The target is an FCD domain-containing protein from Nocardia, and the binder is a 120-residue nanobody.

Target sequence: MTWTELHQRTDIVHTVLARAQVDPNDPGLFAGLPDLDRLFGGVDGLLRALANRWDNHLRVKVEQAEFDGKTLVEAYLELAAEQPALRALLDAHTAIGQTTRDRALAR

Starting nanobody: QVQLQESGGGLVQAGGSLRLSCAASGRTESILMVAWFRQTPGKEREFVAAIDGILGGELYADSVKGRLTISRGNAKNTVSLQMNVLKPDDTAVYYCAAYLTVDDGKYDYWGQGTQVTVSS

Computed backbone of the complex, before any changes:
């Protein structure tokens, strides 16, 4: 993967999250994304990459929470407050996103 | 908004090592990717290395593979560039850049740069 490709992937993520910040259910959320098929393997590939970003950030938050004596739910809520567009996008467009949220909030 | 400050540059003999740091402050939770670039006078800025916050992977320019390592620093909100077996051709001003999620309408932020000079 080249720098140009990495930058293009980052541009796509920025654009989609900016759109989701306004409306995660926008019918044009994934429209007009240059080279989406090549760079991510389409919308499904993009959604998998975004879910992986969430999981990686949550893993770090959980590790810090364990050190700080916080619960998994507190770690989840902190991350959701920091990255609300990502959470909203995953909630609206993936079954995995909703399942992860339900598990974190379950008692 | 994000502010970036590079440090760790200096003068070193060929074959030596330096460790550059990029310290980020402000809305650092919005950072998608951090990259290092370098520039010599009269030339265009050249990509060196990046750490990708989406997949957690690292990317290196071919000219620096095996000699440079980008990593997350131990200090809060830092990215490090470990530079080994330095060559005179590595002499440049090194800049870090951060690429953000949704924020303020500004997508990328840059530091002021740190000079690396490698004597033969």
């Amino acid at each position: 993967m080249t720098w140009t490709e990495l930058h293009q992937r980052t541009d796509i993520v920025h654009t989609v999250l900016a759109r989701a910040q306004v409306d995660p259910n926008d019918p044009g959320l994934f429209a007009g994304l240059p080279d989406l098929d090549r760079l991510f393997g389409g919308v499904d590939g993009l959604l998998r990459a975004l879910a992986n970003r969430w999981d990686n950030h949550l893993r770090v938050k959980v590790e810090q929470a364990e050190f700080d004596g916080k619960t998994l739910v507190e770690a989840y809520l902190e991350l959701a407050a920091e990255q609300p567009a990502l959470r909203a996008l995953l909630d609206a467009h993936t079954a995995i996103g909703q399942t992860t949220r339900d598990r974190a909030l379950a008692r | 908004q994000v502010q970036l400050q590079e440090s760790g540059g200096g003068l070193v003999q060929a074959g030596g090592s330096l460790r550059l740091s990029c310290a980020a402050s402000g809305r650092t939770e919005s950072i998608l990717m951090v990259a290092w670039f370098r520039q010599t006078p009269g030339k265009e800025r050249e990509f060196v290395a990046a750490i990708d916050g989406i997949l957690g992977g690292e990317l290196y320019a071919d000219s620096v593979k095996g000699r440079l390592t980008i990593s997350r620093g131990n200090a809060k909100n830092t990215v490090s560039l470990q530079m080994n077996v330095l060559k005179p051709d590595d002499t440049a001003v090194y800049y870090c850049a951060a690429y953000l999620t949704v924020d303020d309408g500004k997508y990328d932020y840059w530091g002021q740069g740190t000079q690396v000079t490698v004597s033969s």

The site is mostly helical, running from the target's N-terminus through W3, L6, H7, T10, D11, V13 and H14, with F40, A49, L50 and R53 alongside. Numbering is sequential along each chain, with no antibody scheme applied. Every structure here, and every gain, loss or tie, is a computed estimate rather than a measurement. Edits always refer to the binder.

G53Q+I54M, in CDR2, likely disfavors complex formation heavily relative to the starting design. G53 only grazes the target's R53, while I54 rests against its V13 and A49. The variant has no reliable pose, so the contacts cannot say which edit is responsible.

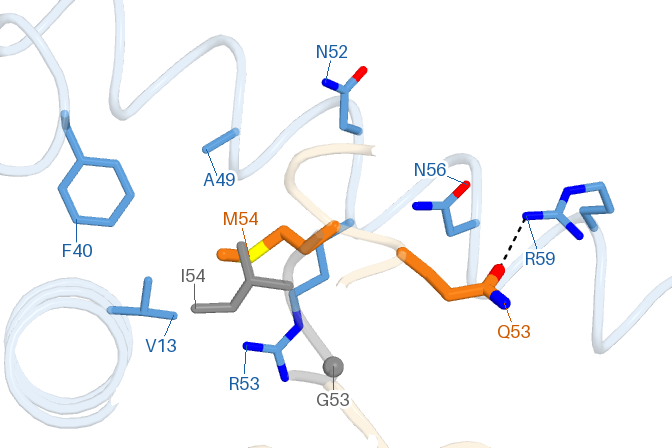
G53Q+I54M near target V13, A49 and R53, with old side chains in gray, new ones in orange and target residues in blue. The close-ups each come from a single predicted structure, whose polar contacts are dashed; the discussion ignores those that don't recur across predictions.

Once L32S+L55D is made, the binder is predicted to grip far more loosely than the starting design. L32 in CDR1 covers target T10, V13, H14 and R53, and L55 in CDR2 just brushes R9. No dependable pose emerges, but replacing two leucines with small polar residues plausibly gives up hydrophobic burial.

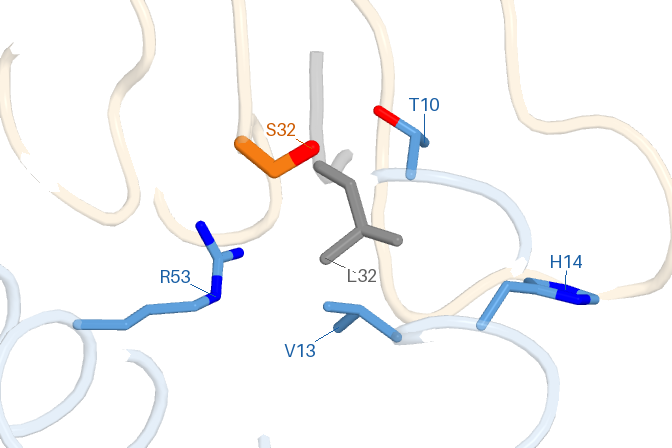
L32S beside target T10, V13, H14 and R53.

The M33I+I54L+G57T variant probably binds much more strongly, and it becomes the best design so far. In CDR1, I33 keeps methionine's contacts with target W3, L6 and T10 and adds H7. In CDR2, L54 trades A49 for H14, stays on V13 and gains a backbone hydrogen bond to R53, while T57 reaches L6 where glycine had no steady partner. The pose shifts, sacrificing a few CDR1 contacts but seating the binder's L55 against target V13, F40 and A49. That hydrophobic fit may explain the gain, though no single edit can claim it.

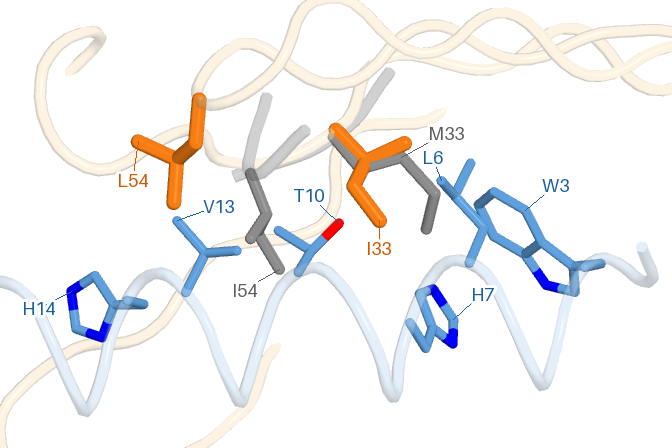
M33I and I54L by target W3, L6, H7, T10, V13 and H14, with the old binder laid onto the new pose.

What G53L+D108Y produces is tighter predicted binding, so both edits are carried forward. L53 makes as little contact with target R53 as glycine did. In CDR3, however, Y108 lies against target H7 and hydrogen-bonds to it, where aspartate had no lasting contact. A ring with a hydroxyl suits histidine, making this the likelier contributor, although it is not tested alone.

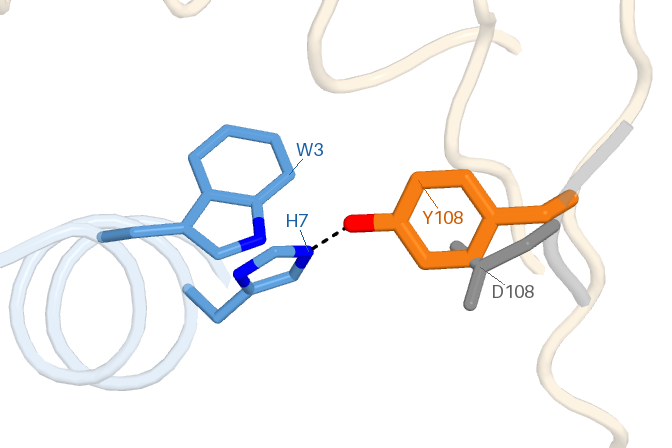
D108Y with target W3 and H7.

Should D103G+K106R be adopted, the target is expected to be held about equally tightly, so the best design so far stands. CDR3 position 103 has no steady contact either way, and R106 simply takes over lysine's salt bridge to target D11.

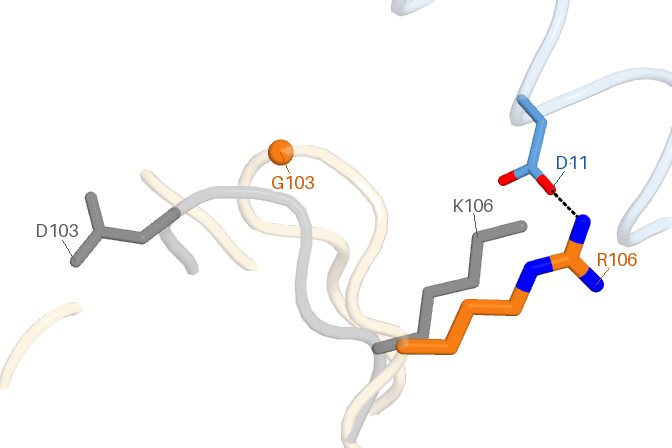
D103G+K106R with target D11.

A50I+T57W likely disfavors complex formation by a wide margin. In CDR2, A50 sits against target W3 and T57 against L6. Both replacements are much larger and may crowd the helix, but without a trustworthy pose that is only an inference.

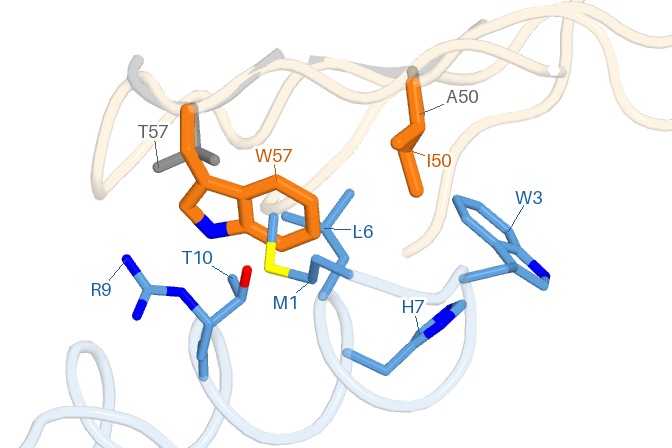
A50I+T57W near target W3, L6 and R9, with the variant laid onto the earlier design's pose.

With I33Q+L55T made, the modelled grip is far looser than in the best design so far. I33 contacts target W3, L6, H7 and T10, and L55 nestles among V13, F40, A49 and L50. The variant finds no convincing pose, perhaps because both edits put polar groups on largely nonpolar surfaces.

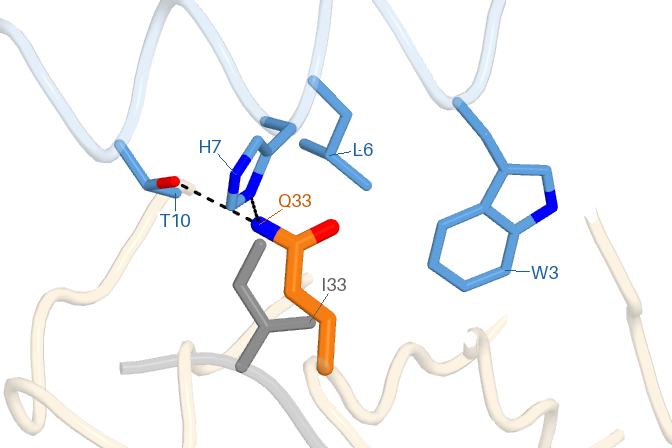
I33Q with target W3, L6, H7 and T10.

The L54M+L55A variant probably binds much less strongly. M54 retains leucine's contacts with target V13 and H14 and the backbone bond to R53. A55 loses the whole V13, F40, A49 and L50 patch and merely skims R53, which points to the shortened side chain at 55 as the main cost.

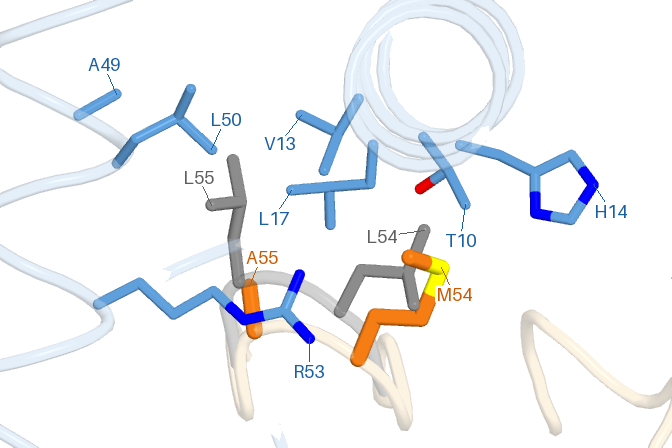
L54M+L55A among target V13, H14, A49, L50 and R53.

A50V+K106N leaves predicted binding essentially unaltered and is not kept. V50 adds target L6 to its W3 contact, while the binder's I33 and L59 come off W3. N106 replaces the salt bridge to target D11 with a hydrogen bond. The changes may offset one another, or a neutral partner for D11 may be enough here.

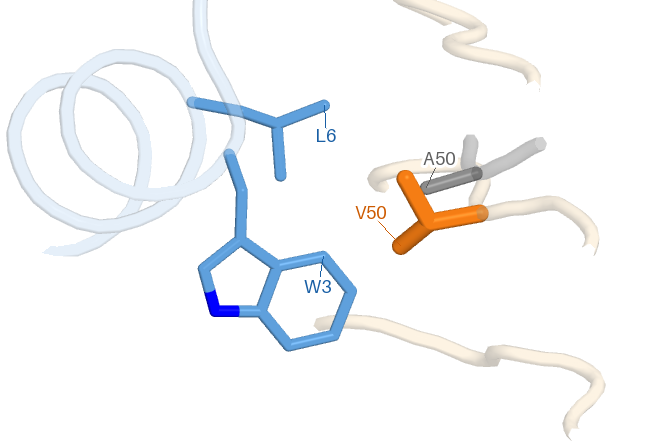
A50V against target W3 and L6.

Should I33Y+Y108N be adopted, the target is predicted to be held far more weakly. There is no reliable pose to inspect. Tyrosine may be too bulky for isoleucine's place against target W3, L6, H7 and T10, and asparagine lacks the ring that Y108 lays on H7.

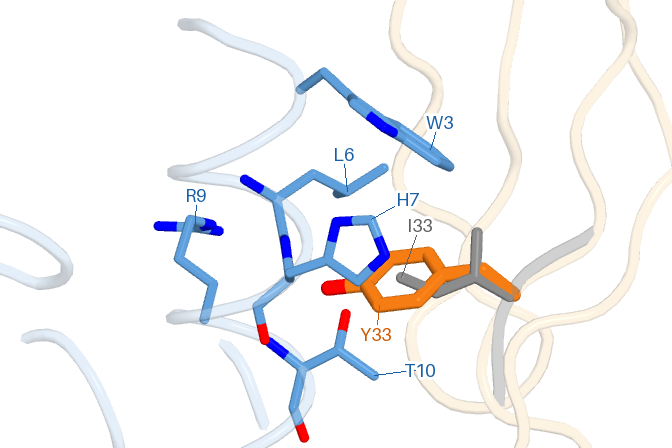
I33Y near target W3, L6, H7 and T10, with the variant laid onto the earlier design's pose.

I33N+L54D likely disfavors complex formation severely. N33 loses target H7 but hydrogen-bonds to T10. D54 leaves V13 and H14 and forms a salt bridge with target R53. The new polar bonds look attractive, yet they apparently fail to repay the lost nonpolar contact and the cost of stripping water from these groups.

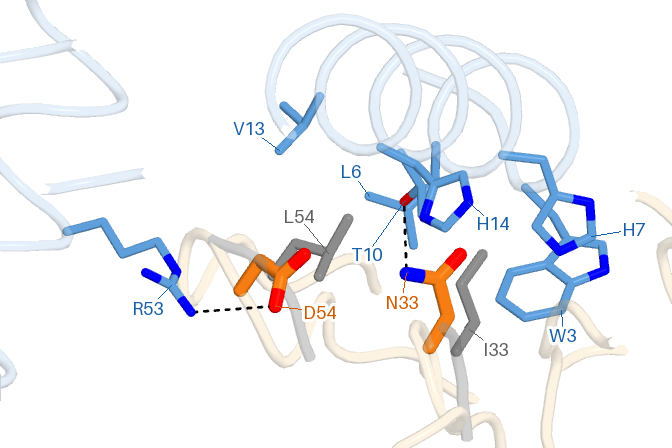
I33N+L54D with target H7, T10, V13, H14 and R53.

Once L100V+T101A is made, the binder is expected to grip more tightly, and this becomes the best design so far. CDR3 position 100 has no steady target contact before or after, and 101 only grazes H14 in both. Elsewhere, the binder's K106 settles against target D11 and H14 and its T57 reaches M1, while I33 and A50 lose W3. Smaller side chains may let the loop sit differently, but their own contacts do not explain the gain.

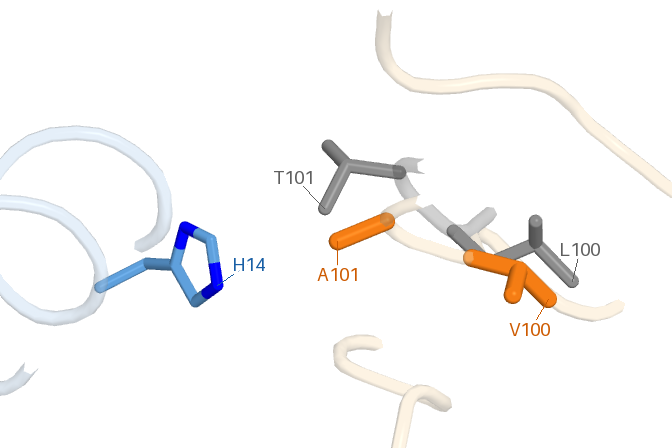
L100V+T101A near target H14.

The L53D+T57F+Y99K variant probably binds far less strongly. D53 gains a backbone hydrogen bond to target R53, and F57 keeps M1 but swaps L6 for R9. In CDR3, K99 stays on target H7 and turns tyrosine's hydrogen bond to D11 into a salt bridge. Losing L6, or crowding a second lysine beside D11, could be the cost, but the three edits cannot be separated.

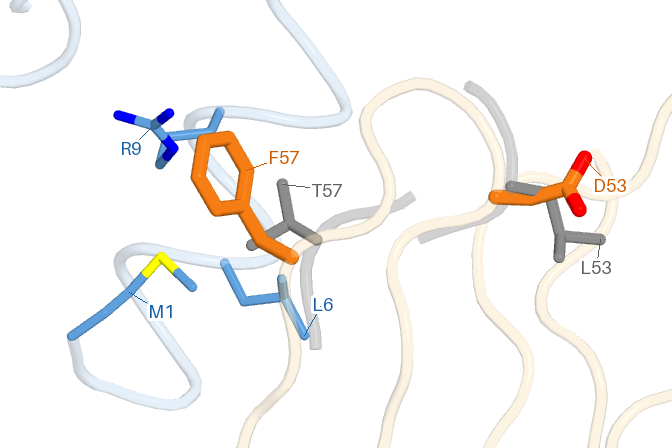
L53D and T57F with target M1, L6 and R9.

What L54E+L55Y produces is much weaker predicted binding, with no credible pose. Glutamate brings a charge to where leucine covers target V13 and H14, and tyrosine may not fit the recess formed by V13, F40, A49 and L50.

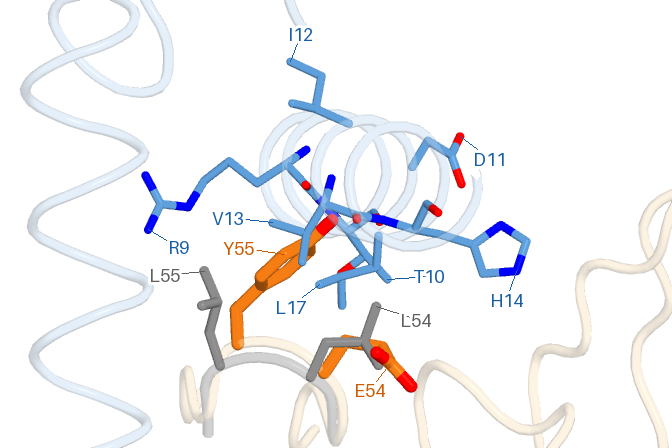
L54E+L55Y near target T10, V13 and H14, with the variant laid onto the earlier design's pose.

Should L32Y+T57M+L59M be adopted, the modelled hold on the target is far weaker. Y32 keeps target T10 and H14 and adds a hydrogen bond to H14. In CDR2, M57 retains only M1, and M59 moves from W3 and L6 to T2 and W3. Both methionines thus let go of L6, a possible cause, although the binder's D52 picks it up.

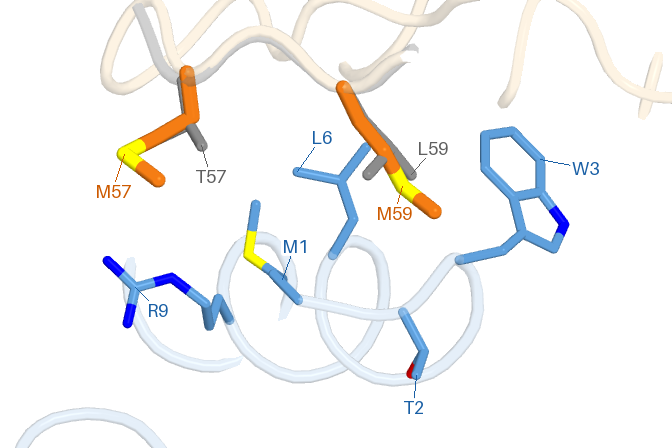
T57M+L59M by target M1, T2, W3 and L6.

L32V+A35L likely disfavors complex formation strongly. The shorter V32 keeps target T10 but no longer reaches H14, which the binder's K106 also loses. L35 in CDR1 contacts target W3 just as alanine does, so its extra bulk finds no new partner and may crowd the tryptophan.

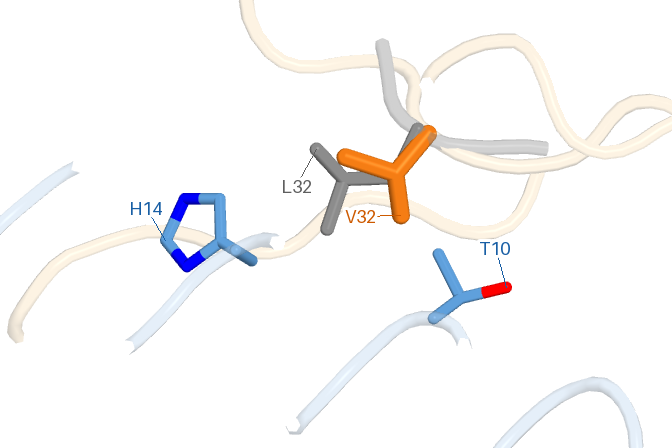
L32V with target T10 and H14.

The best design overall carries M33I+G53L+I54L+G57T+L100V+T101A+D108Y. It has a confidently modelled interface and is predicted to bind far better than the start.

Final sequence: QVQLQESGGGLVQAGGSLRLSCAASGRTESILIVAWFRQTPGKEREFVAAIDLLLGTELYADSVKGRLTISRGNAKNTVSLQMNVLKPDDTAVYYCAAYVAVDDGKYYYWGQGTQVTVSS

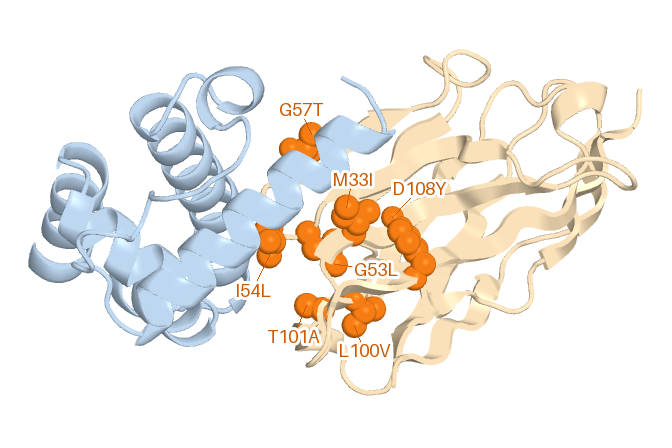
The whole final complex, with the target in pale blue, the binder in pale orange and side chains that differ from the start as orange spheres.

For this target, the predictions favor medium-sized aliphatic side chains along the N-terminal helix. On the binder, that means L32 over target T10 and H14, I33 over L6, H7 and T10, L54 over V13 and H14, and L55 in the patch of V13, F40, A49 and L50. Target W3 is surrounded by the binder's small A35, its framework aromatics F37 and F47, and L59, while compact T57 covers M1 and L6. Alanine or valine appears workable at binder position 50.

Polar contacts are favored from CDR3: tyrosines at 99 and 108 against target H7, with Y99 also bonding to D11, and a partner for D11 at 106, where lysine, arginine and asparagine all appear tolerated. The smaller V100 and A101 are favored as a pair, for reasons that remain unclear.

The predictions argue against polar, charged or aromatic replacements at binder positions 32, 33, 54 and 55, against shortening L32 or L55, and against large residues at 57. Each of these comes with other edits, so the pattern is firmer than any single attribution. Above all, the models do not reward giving up a snug nonpolar contact for an extra hydrogen bond or salt bridge.